Engineer: A tryptophan lies among arginines at the binding site of our target, a WYL domain-containing protein from Alphaproteobacteria.

The target sequence is: MLPLELRPLLADNLFHVGRNRPETPAVDLRIMRQAMRDQFKLQLAYRGPAGEETLRVIWPIMLGFVEAKLFVAGWCELREDFRTFRADRIERIKVIEERYPGRRRDLVKRWRTLADEERASASARAGNPRGS

The starting design, an 86-residue minibinder, is: QSLRERLRDYLKPFKNFFDILDEIQDKAEEKQRSRDRRIRRKAKRASRQAQWLFLEMFEAFASGQPISSRLADRVVDLYYKVNFGQ

Predicted structure:
């Protein structure tokens, strides 16, 4: 039985449902989902590779599951760019009751557009005209 | 055995490409704090490339398709570039 908090992601066909069942994450997905619905900012305490913790404010735009791992994608204010974050590296979350600008769907579209532009640029640098 | 082949052997303990892409993002963030403008620019591009590869991987999963060997090679090549490229 899939956890209740993951069922909306299946409605978008964003999951590959197979032999790997989702695990319940350490952080509360209900809080993340609610912040996404209300378009509130989240503060993440995120664990780095050396065990160091950074505090980041993100605009959460997508929750998803890939390779049996849960992720949250968002605009990261520290980076001034989008990033995916592993849910298992999020130590704590805090809702910042401040709405982020723009519509969540438009930010997802922008993220995909920036990725497509990078793909085309990378192909051009490799001398592959098909990607330009 | 080439450095690239040794790198593939080094990456065998990674069980999935999300872990590799997340490591690339961490390394790129570290390099974006460099005093050298050229290193910062390359790190920014690598971060954007990691986002592109993540989205391709996610779309493959969403479509029920396996991750292609070409996509896997691109992830390993980006890891090499970020950690050993000039």
């Amino acid at each position: 039985m899939l956890p209740l908090e993951l069922r909306p992601l299946l409605a978008d066909n964003l999951f590959h449902v197979g032999r790997n069942r989702p695990e319940t994450p350490a952080v509360d997905l209900r809080i993340m989902r609610q912040a996404m619905r209300d378009q509130f900012k989240l503060q993440l305490a995120y664990r780095g590779p050396a065990g160091e913790e950074t505090l980041r404010v993100i605009w959460p735009i997508m929750l998803g599951f890939v390779e049996a791992k849960l992720f949250v994608a968002g605009w990261c204010e520290l980076r001034e760019d989008f990033r995916t974050f592993r849910a298992d590296r999020i130590e704590r979350i805090k809702v910042i009751e401040e709405r982020y600008p723009g519509r969540r769907r438009d930010l997802v579209k922008r993220w995909r557009t920036l990725a497509d532009e990078e793909r085309a640029s990378a192909s051009a640098r490799a001398g592959n005209p098909r990607g330009s | 055995q080439s450095l690239r082949e040794r790198l593939r052997d080094y990456l065998k303990p990674f069980k999935n490409f999300f872990d590799i892409l997340d490591e690339i993002q961490d390394k790129a963030e570290e390099k974006q704090r460099s005093r050298d403008r050229r290193i910062r620019r390359k790190a920014k591009r690598a971060s954007r490339q990691a986002q592109w590869l993540f989205l391709e991987m996610f779309e493959a999963f969403a479509s029920g398709q396996p991750i292609s060997s070409r996509l896997a090679d691109r992830v390993v090549d980006l890891y090499y570039k970020v950690n050993f490229g000039q």

Analyst: That tryptophan is W111, on a target helix beside a group of strands. The binder's second and third helices cover this surface. All the structures and outcomes here are computed, and none is measured.

Engineer: What does the replacement R48E do in the binder's third helix?

Analyst: The modelled interface deteriorates sharply, so the starting sequence remains the working design. R48 forms a salt bridge with target D81 and rests against target E118, while the variant has no reliable pose. Glutamate probably meets repulsion from both acids.

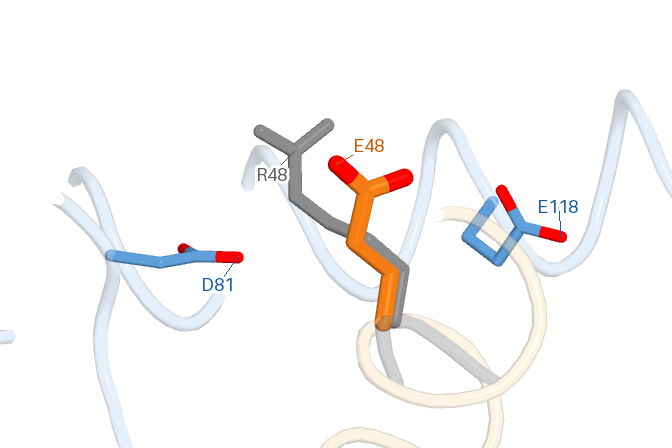
R48E is overlaid on the earlier pose near target D81 and E118, with the old side chain gray, the new one orange and target residues blue. These views use one predicted model apiece and draw its polar contacts as dashes; a bond that most other predictions lack is treated as absent in the text.

Engineer: And F17N/S47M?

Analyst: The modelled interface improves greatly, and this becomes the working design. In the second helix, N17 keeps the backbone hydrogen bond to target E67 and adds side-chain bonding and packing there. In the third, M47 gives up serine's hydrogen bond to target R79 and only brushes target residues 81 to 83. The pose shifts too, so neither replacement can take sole credit.

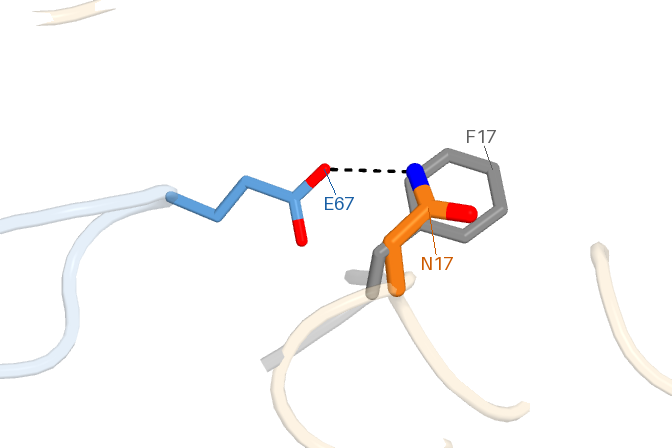
F17N is shown beside target E67, with the old binder overlaid on the new pose.

Engineer: What about its neighbour, F18H?

Analyst: The modelled interface improves, and H18 joins the working design. Histidine keeps phenylalanine's backbone bond to target E67 and its contacts with K69 and F71, trading R86 for packing on V66 and E67. A smaller, polar ring may suit this partly charged patch.

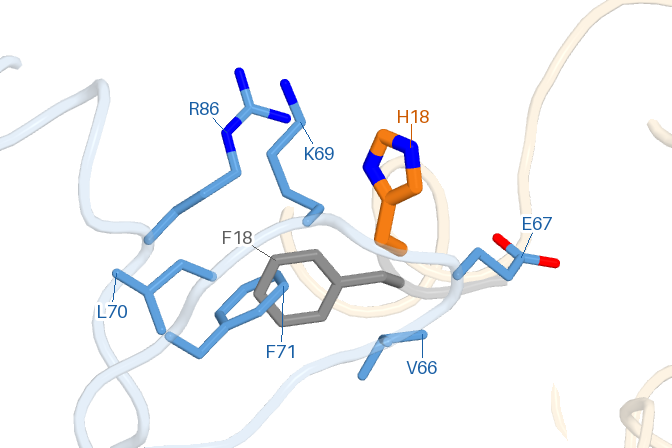
F18H is shown with target V66, E67, K69, F71 and R86.

Engineer: Further along that helix, D22E/D26S?

Analyst: This step brings a large deterioration in the modelled interface and is dropped. D22 forms salt bridges with target R83, R86 and R89, and D26 with R83 and R89. E22 merely grazes target F71 and R86, while S26 keeps only the contact with P49. Losing that charge pairing is the likely cost.

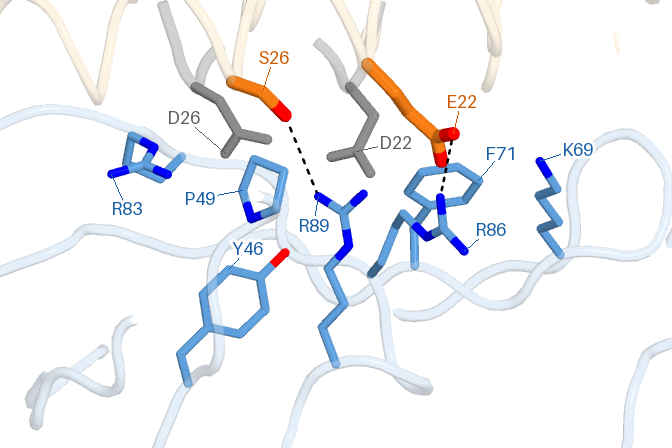
D22E/D26S is shown with target P49, R83, R86 and R89.

Engineer: How does L21F fare?

Analyst: The modelled interface deteriorates markedly, so leucine stays. L21 has no consistent target contact, whereas phenylalanine reaches target F71. However, binder D22 loses its bridge to R86 and D26 its bridge to R89, suggesting that the ring disturbs the nearby charge pairs.

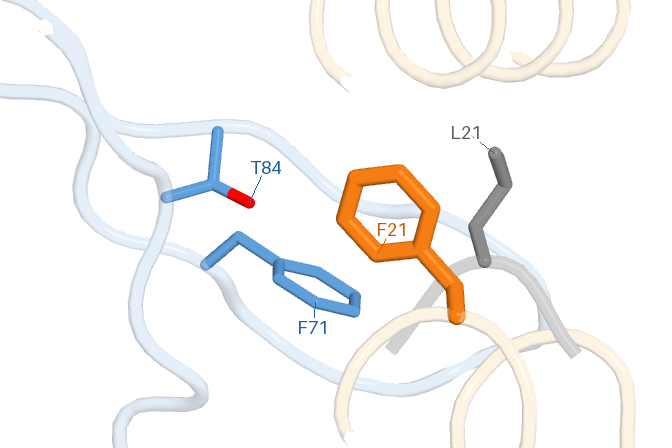
L21F is shown with target F71 and T84.

Engineer: And Q32L?

Analyst: The modelled interface is essentially unchanged, and we keep glutamine. Its hydrogen bond to target R79 gives way to a faint touch from leucine, so that bond appears dispensable.

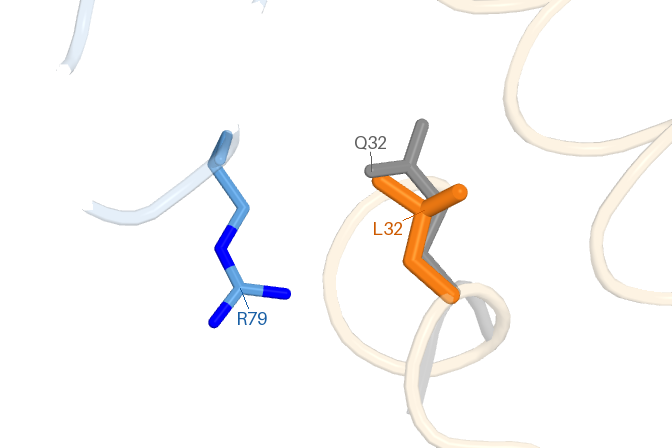
Q32L is shown beside target R79.

Engineer: What happens with F58Y in the third helix?

Analyst: The modelled interface deteriorates, so F58 stays. Phenylalanine nestles against target M62, G64, F65, V66, F71 and W111. Tyrosine retains only M62, V66 and F71, and the pose moves. Its hydroxyl probably fits poorly in this hydrophobic patch.

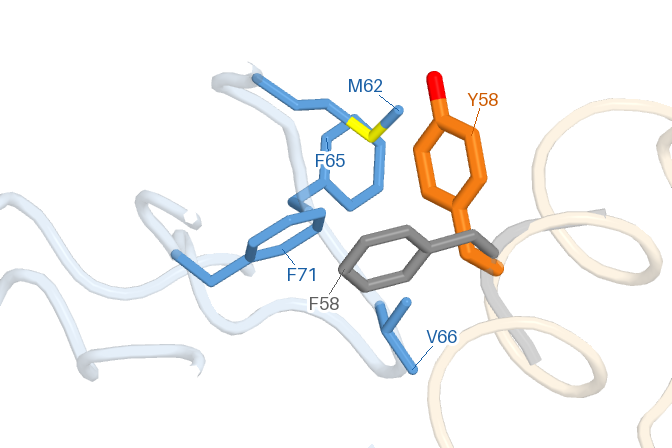
F58Y is shown with target M62, F65, V66 and F71, the old binder overlaid on the new pose.

Engineer: How about H18S/Q49R?

Analyst: The modelled interface holds level, and the pair is not adopted. S18 loses packing on target V66 and K69 but adds a hydrogen bond to E67. In the third helix, R49 still touches target E118, without glutamine's hydrogen bond. A ring at 18 seems optional, though the replacements could offset each other.

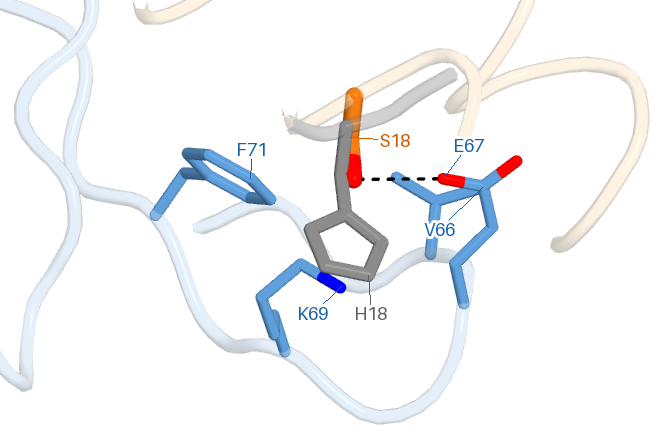
H18S is shown with target V66, E67, K69 and F71, the old binder overlaid on the new pose.

Engineer: What does Q51L give?

Analyst: A severe deterioration of the modelled interface, so Q51 is retained. From the third helix, glutamine lies against target R83 and W111 and hydrogen-bonds to T84 and W111, linking strand and helix. The leucine variant has no dependable pose, plausibly because leucine cannot supply those bonds.

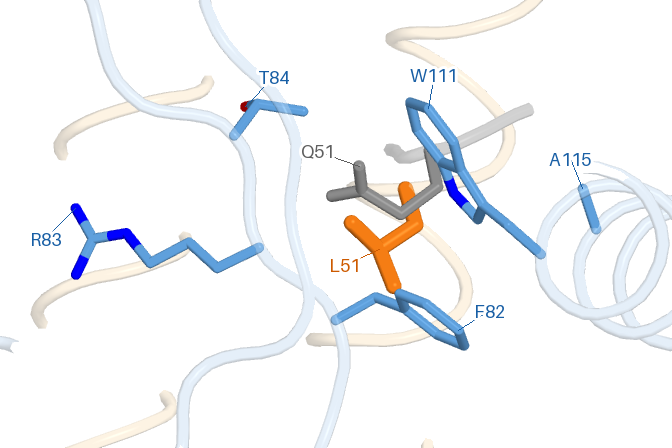
Q51L is shown with target F82, R83, T84 and W111.

Engineer: And I67V, in a binder loop?

Analyst: The modelled interface stays much the same, and isoleucine remains. Both side chains touch target E67, so the extra methyl group seems to matter little.

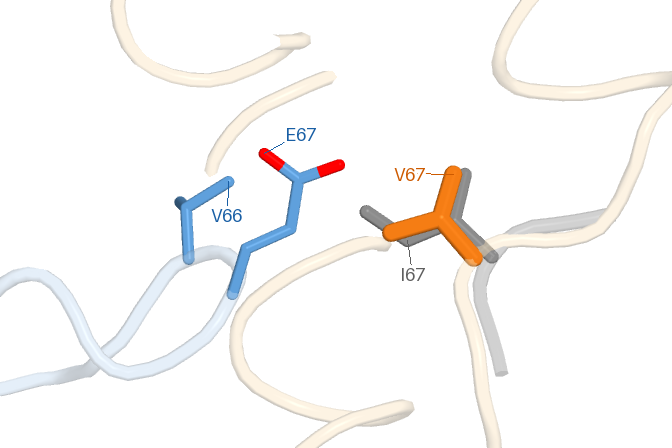
I67V is shown with target V66 and E67.

Engineer: What comes of Q49R/L55Y?

Analyst: There is no real change in the modelled interface or the working design. R49 loses the hydrogen bond to target E118 and only skims E118 and A122. Y55 keeps leucine's packing on target W111 and R112 and adds a hydrogen bond to R112, while binder E59 loses its salt bridge there. These exchanges may balance out.

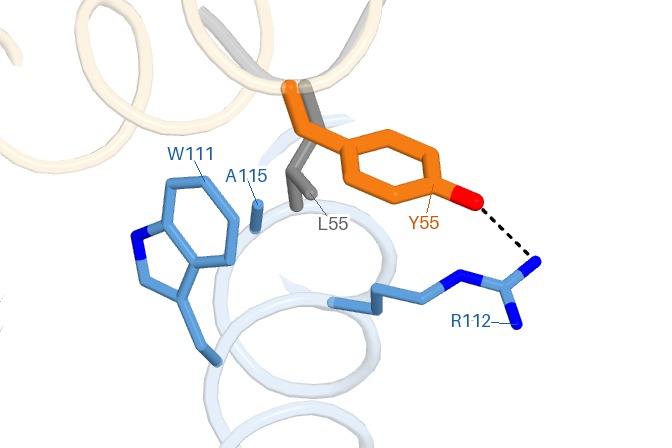
L55Y is shown with target W111, R112 and A115.

Engineer: And D22E/Q51S?

Analyst: The modelled interface deteriorates steeply, and both are discarded. In a shifted pose, E22 reaches target Y46 and P49 and keeps the bridge to R89, but loses R83 and R86. S51 holds target W111 but lets go of R83 and T84. Either loss could be responsible.

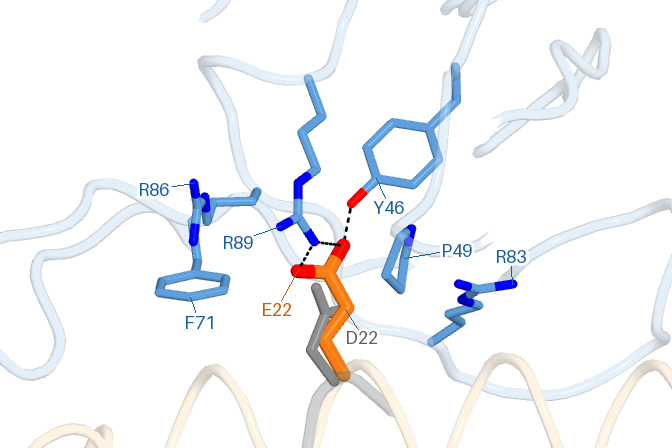
D22E is shown with target Y46, P49, R83, R86 and R89.

Engineer: What about Q49R/Q51S?

Analyst: Here the modelled interface deteriorates greatly, and the working design stands. R49 touches target E118 and A122 without the hydrogen bond, and S51 again keeps only W111. Since Q49R is tolerated in the earlier pairs, suspicion falls on serine, probably too short to span W111 and T84.

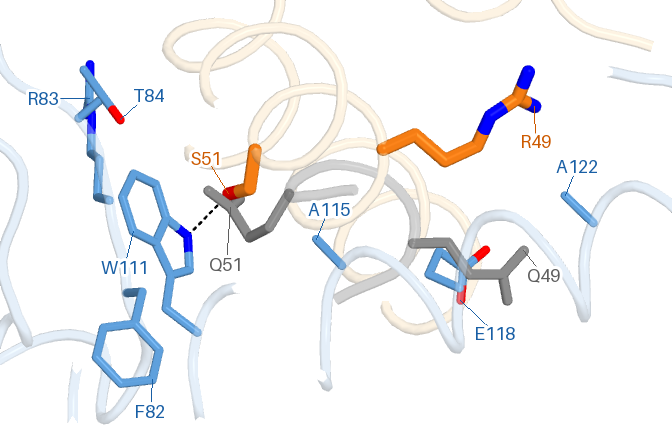
Q51S and Q49R are shown with target R83, T84, W111, E118 and A122.

Engineer: How does R48N/F61Q turn out?

Analyst: The modelled interface deteriorates, so neither carries forward. N48 still touches target E118 but loses L114 and the D81 salt bridge. At the far end of the third helix, Q61 swaps packing on target F65 and A68 for a hydrogen bond to E67's backbone. Binder D22 and D26 also lose bridges, so the cause is hard to assign.

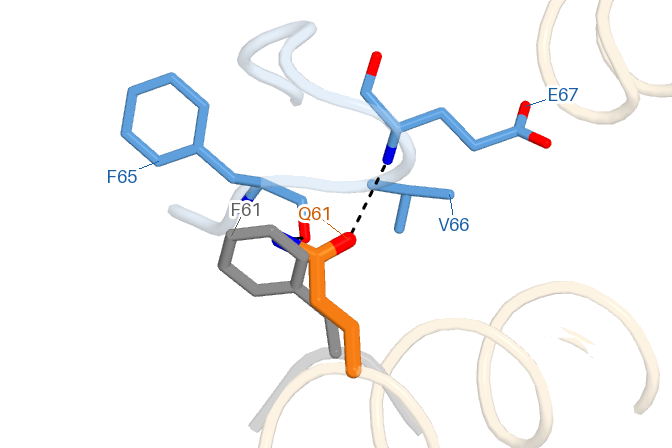
F61Q is shown with target F65, V66 and E67, the old binder overlaid on the new pose.

Engineer: And N17L/D26E?

Analyst: The pair makes the modelled interface deteriorate and is set aside. L17 keeps only the backbone bond to target E67. E26 holds target P49 and R83 but loses R89, and the pose shifts. Side-chain polarity at 17 or acid length at 26 may matter, but this step cannot separate them.

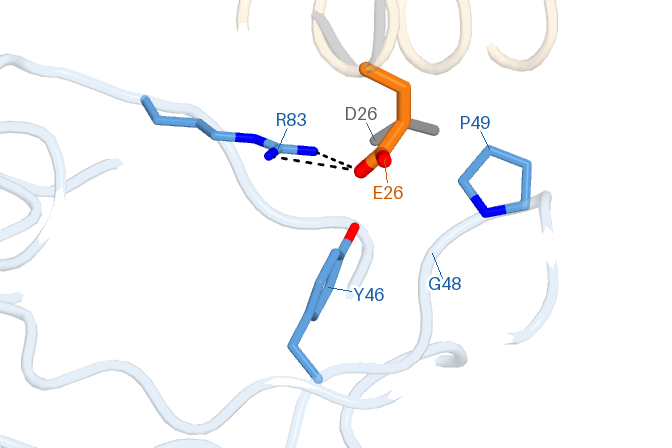
D26E is shown with target Y46, P49 and R83, the old binder overlaid on the new pose.

Engineer: What does D22E/Q51F do?

Analyst: The modelled interface deteriorates drastically, and we keep D22 and Q51. With no trustworthy pose, there are no new contacts to interpret. Phenylalanine lacks the amide that bonds to target T84 and W111, and the longer acid may fit the arginines poorly.

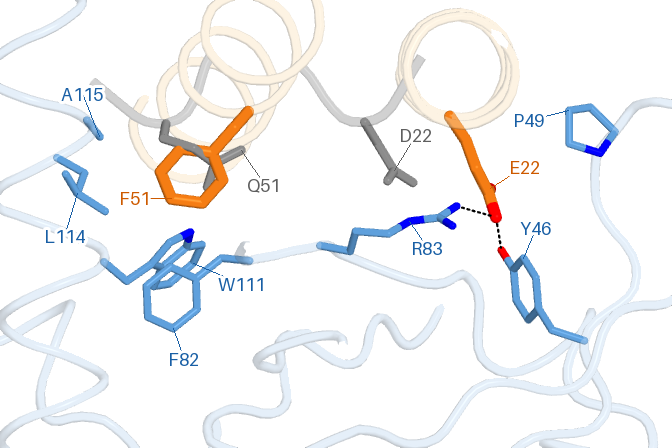
Q51F and D22E are shown with target Y46, P49, F82, R83 and W111.

Engineer: And L55F?

Analyst: The modelled interface is about the same, so leucine stays. Phenylalanine covers the same target residues, W111 and R112, suggesting room for a ring but no advantage from one.

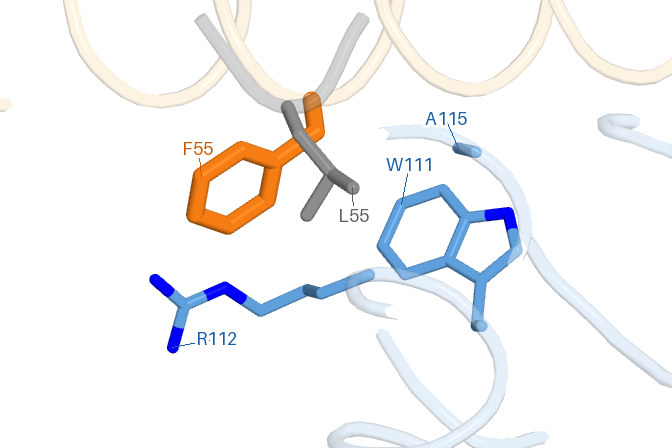
L55F is shown with target W111, R112 and A115.

Engineer: What about Q25L/Q49L?

Analyst: A large deterioration follows in the modelled interface, and the pair is rejected. In the second helix, L25 still touches target T84 but loses R83 and the hydrogen bond to T84's backbone. L49 trades the bond to target E118 for packing on R119 and A122. Other variants lose the E118 bond without harm, which points tentatively to position 25, though leucine may also suit the charged surroundings of 49 poorly.

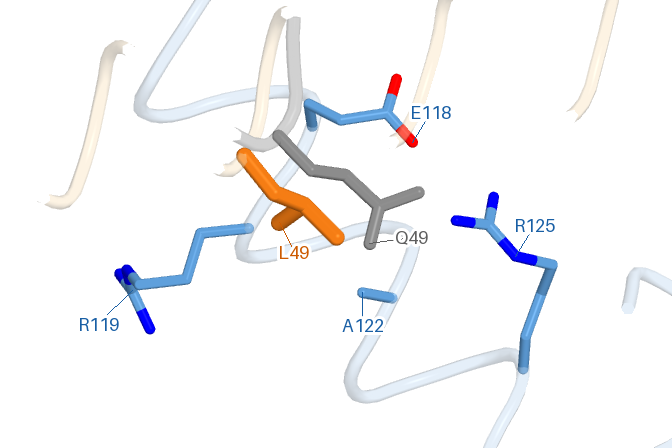
Q49L is shown with target E118, R119, A122 and R125.

Engineer: Which design comes out best overall?

Analyst: The one carrying F17N/F18H/S47M, whose modelled interface is confidently placed and greatly improved over the start.

Its sequence is: QSLRERLRDYLKPFKNNHDILDEIQDKAEEKQRSRDRRIRRKAKRAMRQAQWLFLEMFEAFASGQPISSRLADRVVDLYYKVNFGQ

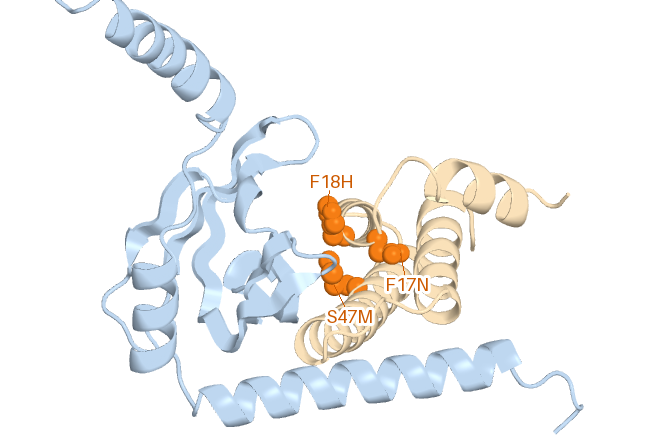
The final complex shows the target in pale blue and the binder in pale orange, with side chains that differ from the start as orange spheres.

Engineer: So what does this target want from a binder?

Analyst: The predictions favor acids facing its arginines: binder D22 and D26 against R83, R86 and R89, with the untested E29 alongside. They favor glutamine at 51 to link target T84 and W111, probably glutamine at 25, and arginine at 48 near target D81. Binder F58 suits the hydrophobic patch around target V66 and F71, flanked by F54 and F61. Near target E67 they favor N17, introduced together with M47, and histidine over phenylalanine at 18. Binder positions 32, 55 and 67 tolerate the replacements tried.

They argue against an acid at 48, leucine at 51, a phenyl ring at 21 and tyrosine at 58. Longer acids at 22 and 26 and serine or phenylalanine at 51 also look unfavorable, though these appear only in paired replacements.